# Binder edits against hydrogenase expression/formation protein HoxT

The starting design is a 65-residue minibinder whose three helices sit against hydrogenase expression/formation protein HoxT, from the Azotobacter group. Nothing here was tested at the bench: all structures and effects on binding are computed.

Target sequence, possibly a single domain: MHGREAIEAHYRVAGARMAGLPVYNPALTVELLGWRAVEGVGALGVLITPWCMNLFWQPPADAELPASGERAVLSLPSGDYECTLHEDERLGRHASASLCSPMQDFPGQAEARAMAGEVLRLILAVPEAGPEPSRSGLLSRRALFRRALGGAS

Starting binder: GFYELYDEAFDKLINVGESGKIDPERVFKLFEELDKIKAEPDYEKAMKNLEEALEIIRRLFKETR

Here is the predicted structure of the unmutated complex.
Amino acid sequence: MHGREAIEAHYRVAGARMAGLPVYNPALTVELLGWRAVEGVGALGVLITPWCMNLFWQPPADAELPASGERAVLSLPSGDYECTLHEDERLGRHASASLCSPMQDFPGQAEARAMAGEVLRLILAVPEAGPEPSRSGLLSRRALFRRALGGAS
Amino acid sequence: GFYELYDEAFDKLINVGESGKIDPERVFKLFEELDKIKAEPDYEKAMKNLEEALEIIRRLFKETR
């Protein structure tokens, strides 16, 4: 498991390449929120950057996974989340799912943290045990983001 | 549907930009194209343009993985 600071440093280097692009929000900084080990799953958290907000997942080193660029499913009690696999010399094998792009709607880091924290709460939630288990389904990033906003009505 | 394909295109293009392996001017122009596609009021035209852009973006993503 890589440390939070190593992942953040990797994305700060990417920031030099992203800063000239239309999607870049200079009010934000790179921050990996809630990075933690989850038994049987690996490590996960929510990565905030000036250009995207991602679910970030490091599967166990011995996991059988498809090739880089392919899809992998992060399975949690809350549901299944389809991620894209990546491989990098510094970070090794990891996976991500975009939760929010573009980031221009966030006026600052506090608002981005609030959203990332709510996403973490939702994905780490343990469903109440019921008489019949719910069928697993894939949640889109758009649906998860909408749930994190609280579904105002 | 359109939003699922748009989200894929946008995500992959973000990864292409992050890689640093593709000419930044080319990445910039593709983001501009996605903006035009999102703003296009004609659904069939927007969808056709999105599928064309996505094909290009998928190739770049594969090259940068």

On the binder's helix 1, Asp7 and Asp11 form salt bridges with target Arg141, Phe10 lies against target Val23, Ser101 and Pro102, and Ile14 and Glu18 meet target Trp51. On helix 2, Val27, Phe28 and Phe31 cover a nonpolar loop made of target Leu21, Pro22 and Val23. Phe61 on helix 3 rests on target Gly69, Thr84 and His86.

Each candidate is made from the parent, the best design so far. Residues belong to the binder unless identified as the target's.

1. Is the variant with Tyr3 to Trp, Phe31 to Arg and Phe61 to His predicted to strengthen or weaken binding? Result: Predicted to weaken it greatly. The candidate cannot be placed reliably on the target, so its contacts are unknown. Putting a charge where Phe31 covers the nonpolar target loop is a plausible cause, but the edits are not separated.

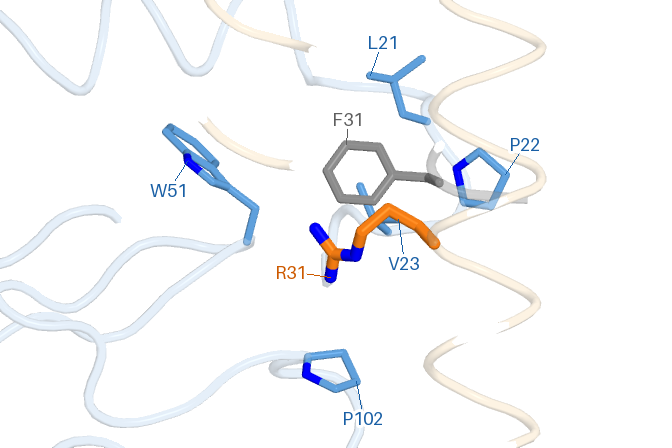
Phe31 to Arg beside target Leu21, Pro22 and Val23, with the old side chain gray, the new one orange and target residues blue. Throughout, dashed lines are the polar contacts of just the one model drawn; a bond that most other predictions lack is treated as absent in the text.

2. Would Phe28 to Lys with Arg65 to Gln tighten or loosen the grip on the target? Result: Tighten it greatly, by prediction. Lys28 keeps the phenylalanine's contact with target Leu21 but not Pro22. At the chain's end, Arg65 hydrogen-bonds to the backbone of target Ser68, whereas Gln65 nestles against target Ser68 and Gly69 and hydrogen-bonds to both. That closer fit may help, though either edit could be responsible. This candidate becomes the parent.

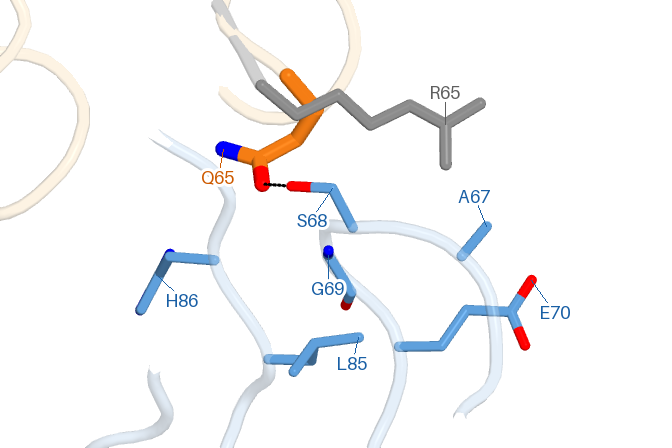
Arg65 to Gln near target Ser68 and Gly69.

3. Suppose Asp35 to Ile were present. Would the design become a poorer binder? Result: No, it is predicted to be a better one. Asp35, on helix 2, has no lasting target contact, while Ile35 rests on target Pro22. A branched hydrocarbon probably suits the proline ring better than a carboxylate does. The edit is carried forward.

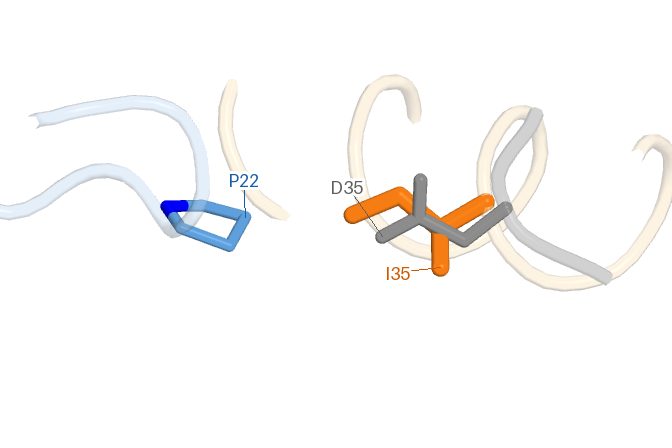
Asp35 to Ile beside target Pro22.

4. Would Ile14 to Met, Phe31 to Met and Glu32 to Tyr disrupt binding? Result: Yes, predicted binding is severely disrupted. Met14 keeps target Trp51 and adds target Met18, and Tyr32 leans on target Pro22, which Glu32 only grazes. Met31, however, loses target Leu21. The added contacts may not compensate for the missing aromatic ring. The parent stays.

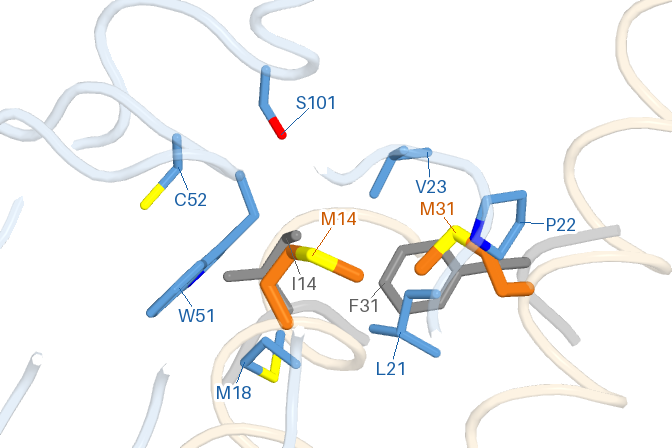
Ile14 to Met and Phe31 to Met among target Met18, Leu21, Pro22 and Trp51.

5. Is the Glu18 to Tyr variant predicted to strengthen or weaken binding? Result: Predicted to weaken it greatly. Glu18 fits against target Tyr11, Ala14, Met18 and Trp51, hydrogen-bonding to the tryptophan. Tyr18 bonds to target His10 instead and leaves target Met18 and Trp51, while Asn15 and Phe61 lose contacts with target His86. The ring seems too bulky to sit where glutamate does.

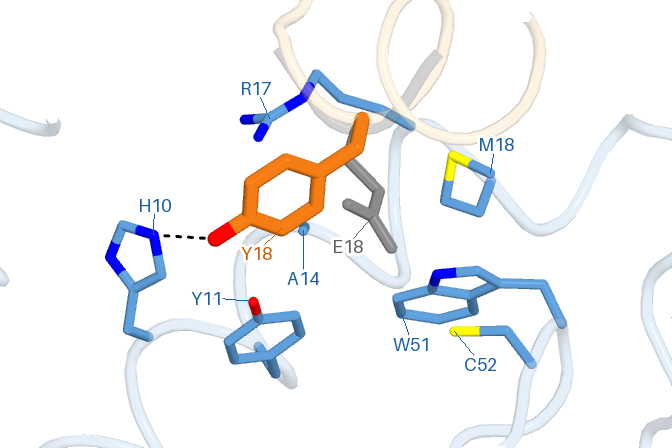
Glu18 to Tyr among target His10, Tyr11, Met18 and Trp51.

6. Would Tyr3 to Gln with Glu32 to Val tighten or loosen the grip? Result: It is expected to loosen. Gln3 gives up the tyrosine's faint contact with target Arg142, and Val32 skims target Pro22 just as glutamate does. Such small contact changes do not explain the loss.

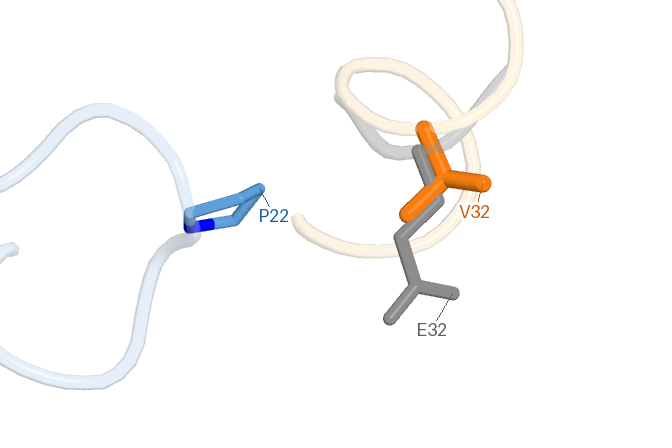
Glu32 to Val near target Pro22.

7. Suppose Glu8 to Asp were present. Would the design bind more poorly? Result: No, it is predicted to be about as good as before. On helix 1, Glu8 brushes target Arg141, while the shorter Asp8 forms a salt bridge with target Arg71. Exposed ion pairs often gain little over contact with water, which may apply here. The edit is not kept.

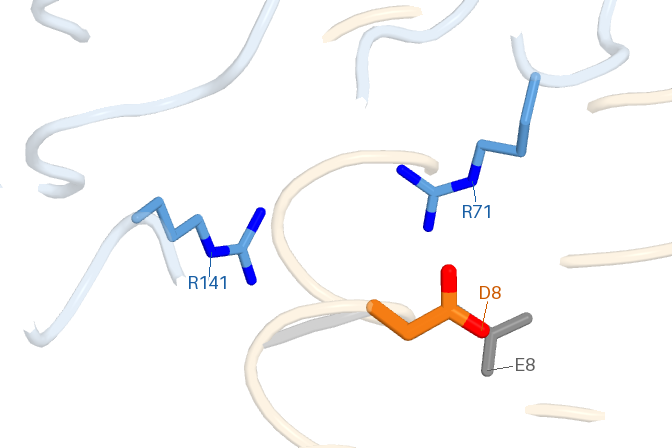
Glu8 to Asp with target Arg71 and Arg141.

8. Would Asp7 to Ser, Asn15 to Gln and Lys28 to Gln disrupt binding? Result: Yes, modelled binding is weaker. Ser7 cannot keep the salt bridge to target Arg141, whereas Gln15 and Gln28 preserve the contacts with target His86 and Leu21, respectively. The lost charge pair is a likely suspect, although contacts also shift elsewhere and no edit is tested alone.

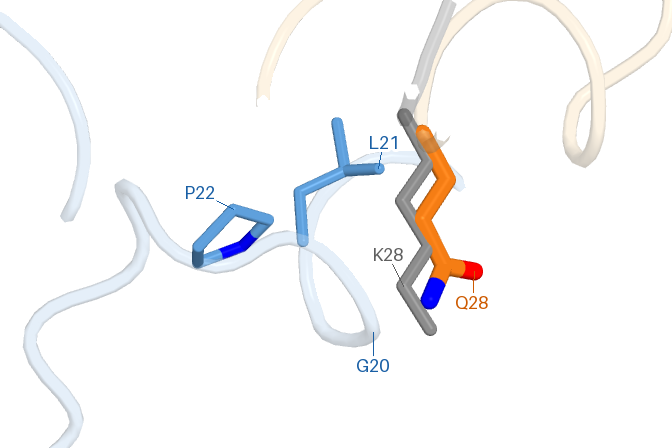
Lys28 to Gln beside target Gly20, Leu21 and Pro22.

9. Is the Asn15 to Tyr variant predicted to strengthen or weaken binding? Result: Neither; predicted binding stays about the same. Tyr15, on helix 1, still lies against target His86 but lacks the asparagine's hydrogen bond. Either that bond matters little or the ring makes up for it. The parent keeps Asn15.

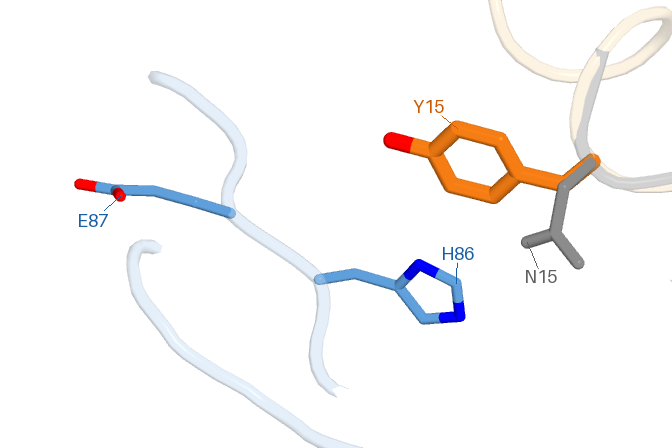
Asn15 to Tyr near target His86 and Glu87.

10. Would Glu32 to Trp tighten or loosen the grip? Result: Loosen it, the prediction says. Trp32 settles onto target Pro22, which Glu32 hardly reaches, and Asp11 gains a hydrogen bond to target Ser101. These gains do not account for the decline. Perhaps the glutamate's charge is useful at this edge of the interface.

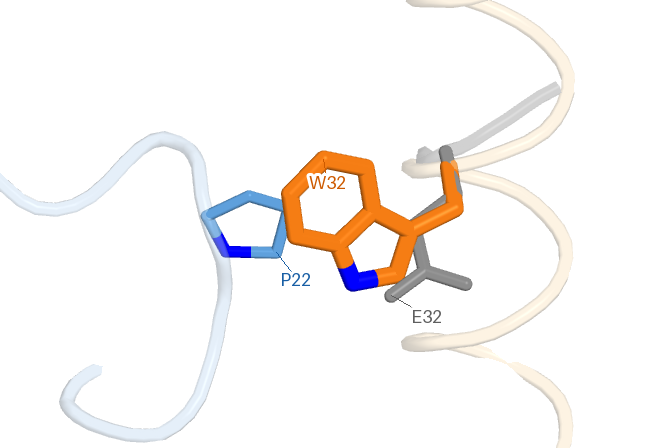
Glu32 to Trp beside target Pro22.

11. Suppose Glu4 to Gln and Glu18 to Leu were present. Would this be a poorer binder? Result: Yes, a poorer one as modelled. Position 4 makes no stable target contact either way. Leu18 keeps the glutamate's neighbours, but its hydrocarbon side chain cannot hydrogen-bond to target Trp51. Tyr18 also lacks that bond, suggesting that filling this space is not enough.

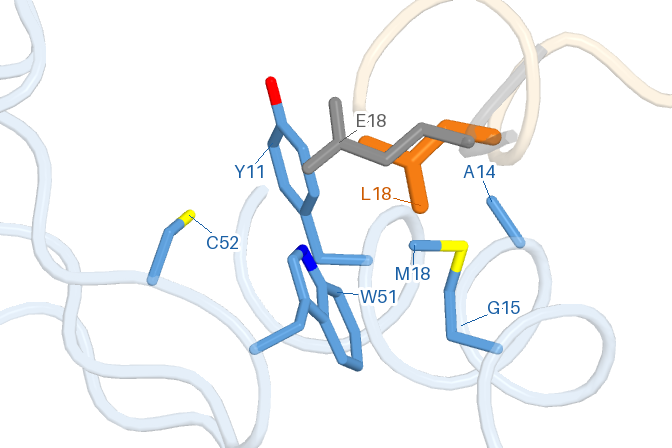
Glu18 to Leu among target Tyr11, Ala14, Met18 and Trp51.

12. Would Glu18 to Trp, Phe31 to Tyr and Phe61 to Ser disrupt binding? Result: Yes, predicted binding falls sharply. In the parent, Glu18 meets target Trp51, Phe31 covers the nonpolar target loop, and Phe61 touches target Gly69 and His86. With all three helices altered, no trustworthy bound arrangement emerges, and the loss cannot be assigned to one edit.

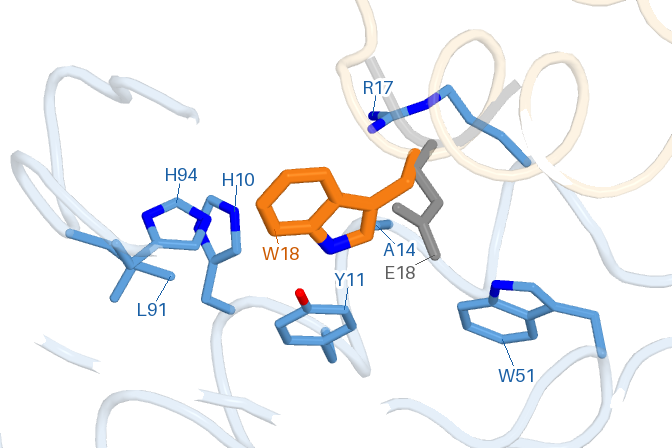
Glu18 to Trp near target Tyr11, Arg17 and Trp51.

13. Are Asn15 to Glu, Ala39 to Glu and Phe61 to Trp together predicted to strengthen or weaken binding? Result: Neither; predicted binding is about level. Glu15 only grazes target His86, Trp61 keeps target Gly69 but not His86, and position 39 remains off the interface. Gln65 also loses its hydrogen bonds to target Ser68 and Gly69, so those may be dispensable or offset by other changes. The parent stays.

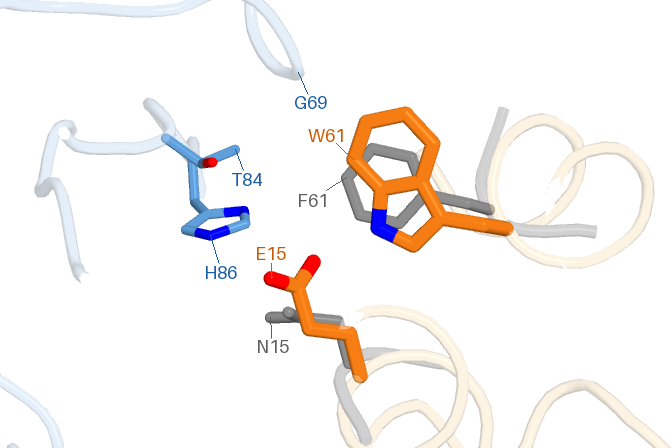
Phe61 to Trp and Asn15 to Glu with target Gly69, Thr84 and His86.

14. Would Phe10 to Ile, Ser19 to Tyr and Glu32 to Val tighten or loosen the grip? Result: The computed grip is much looser. Ile10 retains target Ser101 but loses the ring's contacts with target Val23 and Pro102. Positions 19 and 32 still only skim target Arg17 and Pro22, respectively. Losing packing at position 10 without gaining a side-chain hydrogen bond there may hurt, though the other edits could contribute.

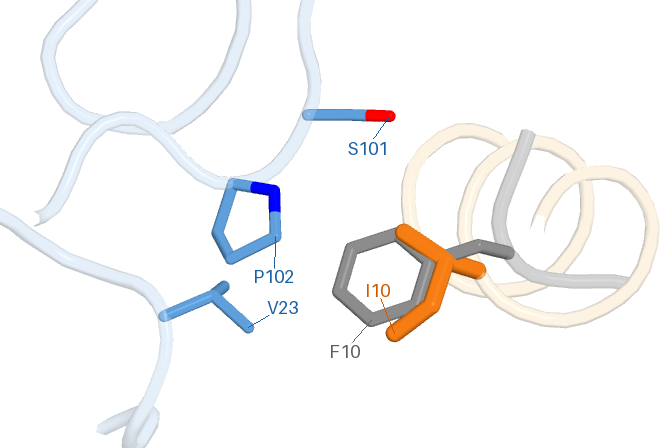
Phe10 to Ile beside target Val23, Ser101 and Pro102.

15. Suppose Phe10 to Asn, Pro24 to Phe and Arg26 to Glu were present. Would the design become a poorer binder? Result: No, a better one is predicted. Asn10 trades the ring's packing for a hydrogen bond to target Ser101. On helix 2, Pro24 scarcely reaches target Leu21, while Phe24 lies across target Gly20 and Leu21. Position 26 makes no lasting contact. The new bond or the wider loop coverage could explain the gain. All three edits enter the parent.

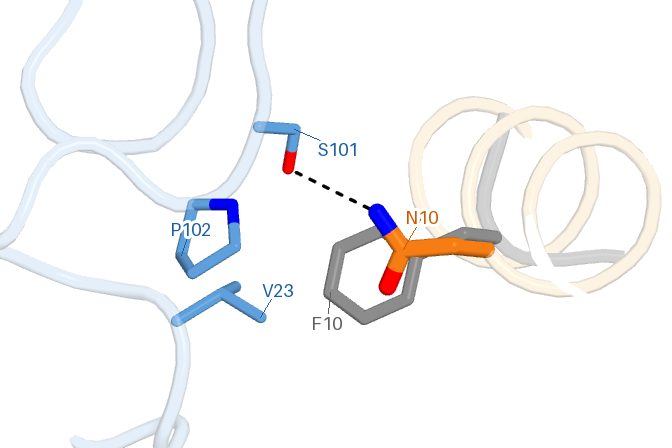
Phe10 to Asn beside target Val23, Ser101 and Pro102.

16. Would Tyr3 to Trp disrupt binding? Result: No, modelled binding looks undisturbed. Near the start of helix 1, either aromatic ring rests on target Arg142, and the larger one apparently adds nothing. This hints that the other edits drive the loss in candidate 1, although its parent differs. Tyr3 stays.

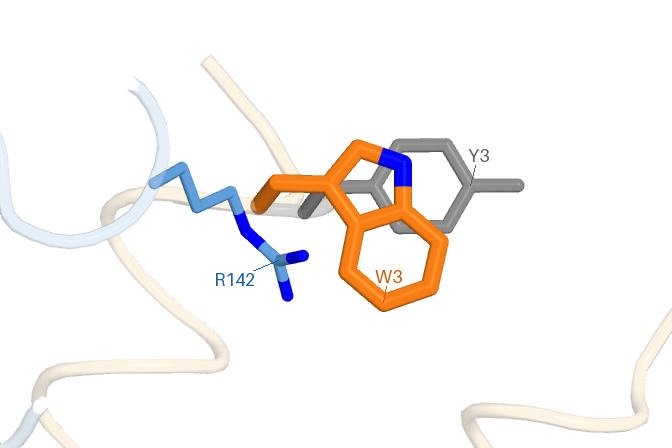
Tyr3 to Trp beside target Arg142.

17. Is the Gly20 to Asn variant predicted to strengthen or weaken binding? Result: Predicted to weaken it greatly. Asn20 presses against target Arg17, which the glycine only brushes, so lost contact is not the explanation. Glycine allows tight turns and close approaches, and the loop between binder helices 1 and 2 may depend on that freedom.

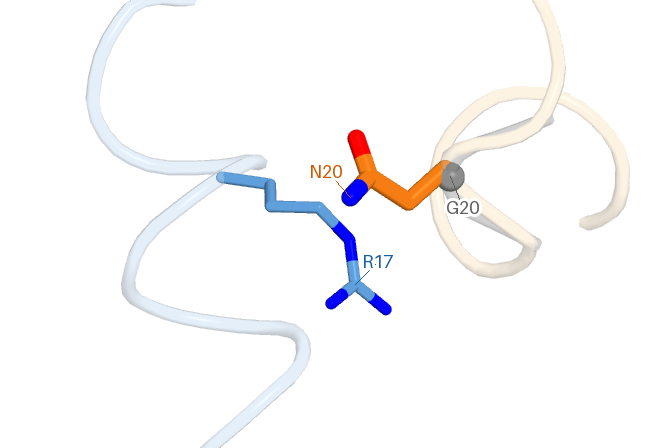
Gly20 to Asn near target Arg17.

18. Would Tyr3 to Asp, Phe24 to Arg and Thr64 to Val tighten or loosen the grip? Result: Likely neither, by prediction. Asp3 adds a salt bridge to target Arg142. Arg24 keeps target Leu21 and exchanges contact with target Gly20 for hydrogen bonds to the backbone of target Arg17 and Ala19. Val27 loses target Leu21, and position 64 stays off the interface. Polar gains may balance packing losses. The parent is retained.

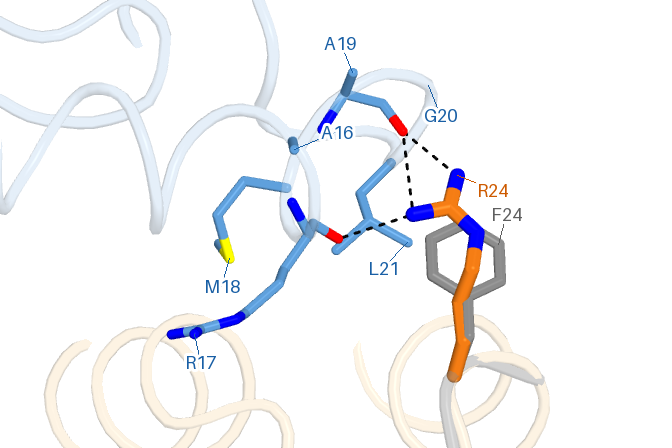
Phe24 to Arg among target Arg17, Ala19, Gly20 and Leu21.

19. Suppose Phe31 to Met, Glu32 to Met and Ile35 to Arg were present. Would this be a poorer binder? Result: Yes, it is expected to be poorer. Met31 keeps the ring's target neighbours, Met32 gains fuller contact with target Pro22, and Arg35 touches that proline as isoleucine does while also hydrogen-bonding to its backbone. The contacts leave the loss unexplained, though these flexible side chains may be costly to hold in place.

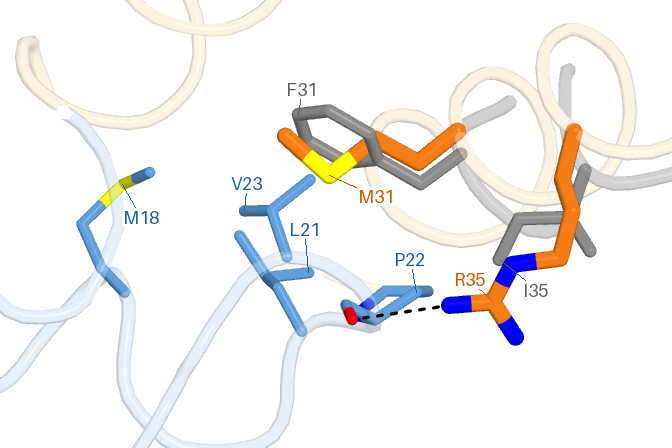
Phe31 to Met and Ile35 to Arg with target Leu21, Pro22 and Val23.

The best design overall is candidate 15, which has a confidently modelled interface and is predicted to bind far better than the start. It carries Phe10 to Asn, Pro24 to Phe, Arg26 to Glu, Phe28 to Lys, Asp35 to Ile and Arg65 to Gln.

Final binder: GFYELYDEANDKLINVGESGKIDFEEVKKLFEELIKIKAEPDYEKAMKNLEEALEIIRRLFKETQ

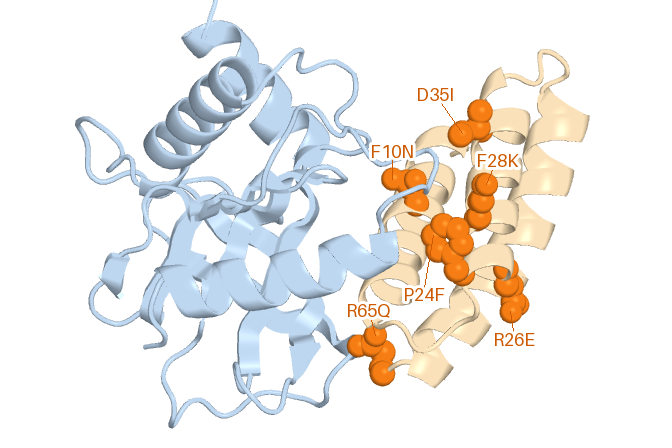
The whole final complex, with the target pale blue, the binder pale orange and side chains that differ from the start as orange spheres.

The predictions favor a binder that covers target Leu21, Pro22 and Val23 with a largely nonpolar face of helix 2, formed by Phe24, Val27, Phe31 and Ile35, with Lys28 alongside. Only Ile35 is shown to help on its own. On helix 1, they favor acidic side chains at positions 7 and 11 facing target Arg141, and nonpolar Ile14 and hydrogen-bonding Glu18 at target Trp51. The amides Asn10 and Gln65 appear to suit target Ser101 and Ser68, respectively, though each arrives with other edits. Positions 3, 8 and 15 tolerate some variation.

The predictions argue against tyrosine at position 18, asparagine in place of the loop's Gly20, and tryptophan at position 32. More broadly, every candidate that replaces Glu18, Phe31 or Glu32 fares worse, although Phe31 is never edited alone. They favor keeping those residues, even where a replacement would touch more of the target.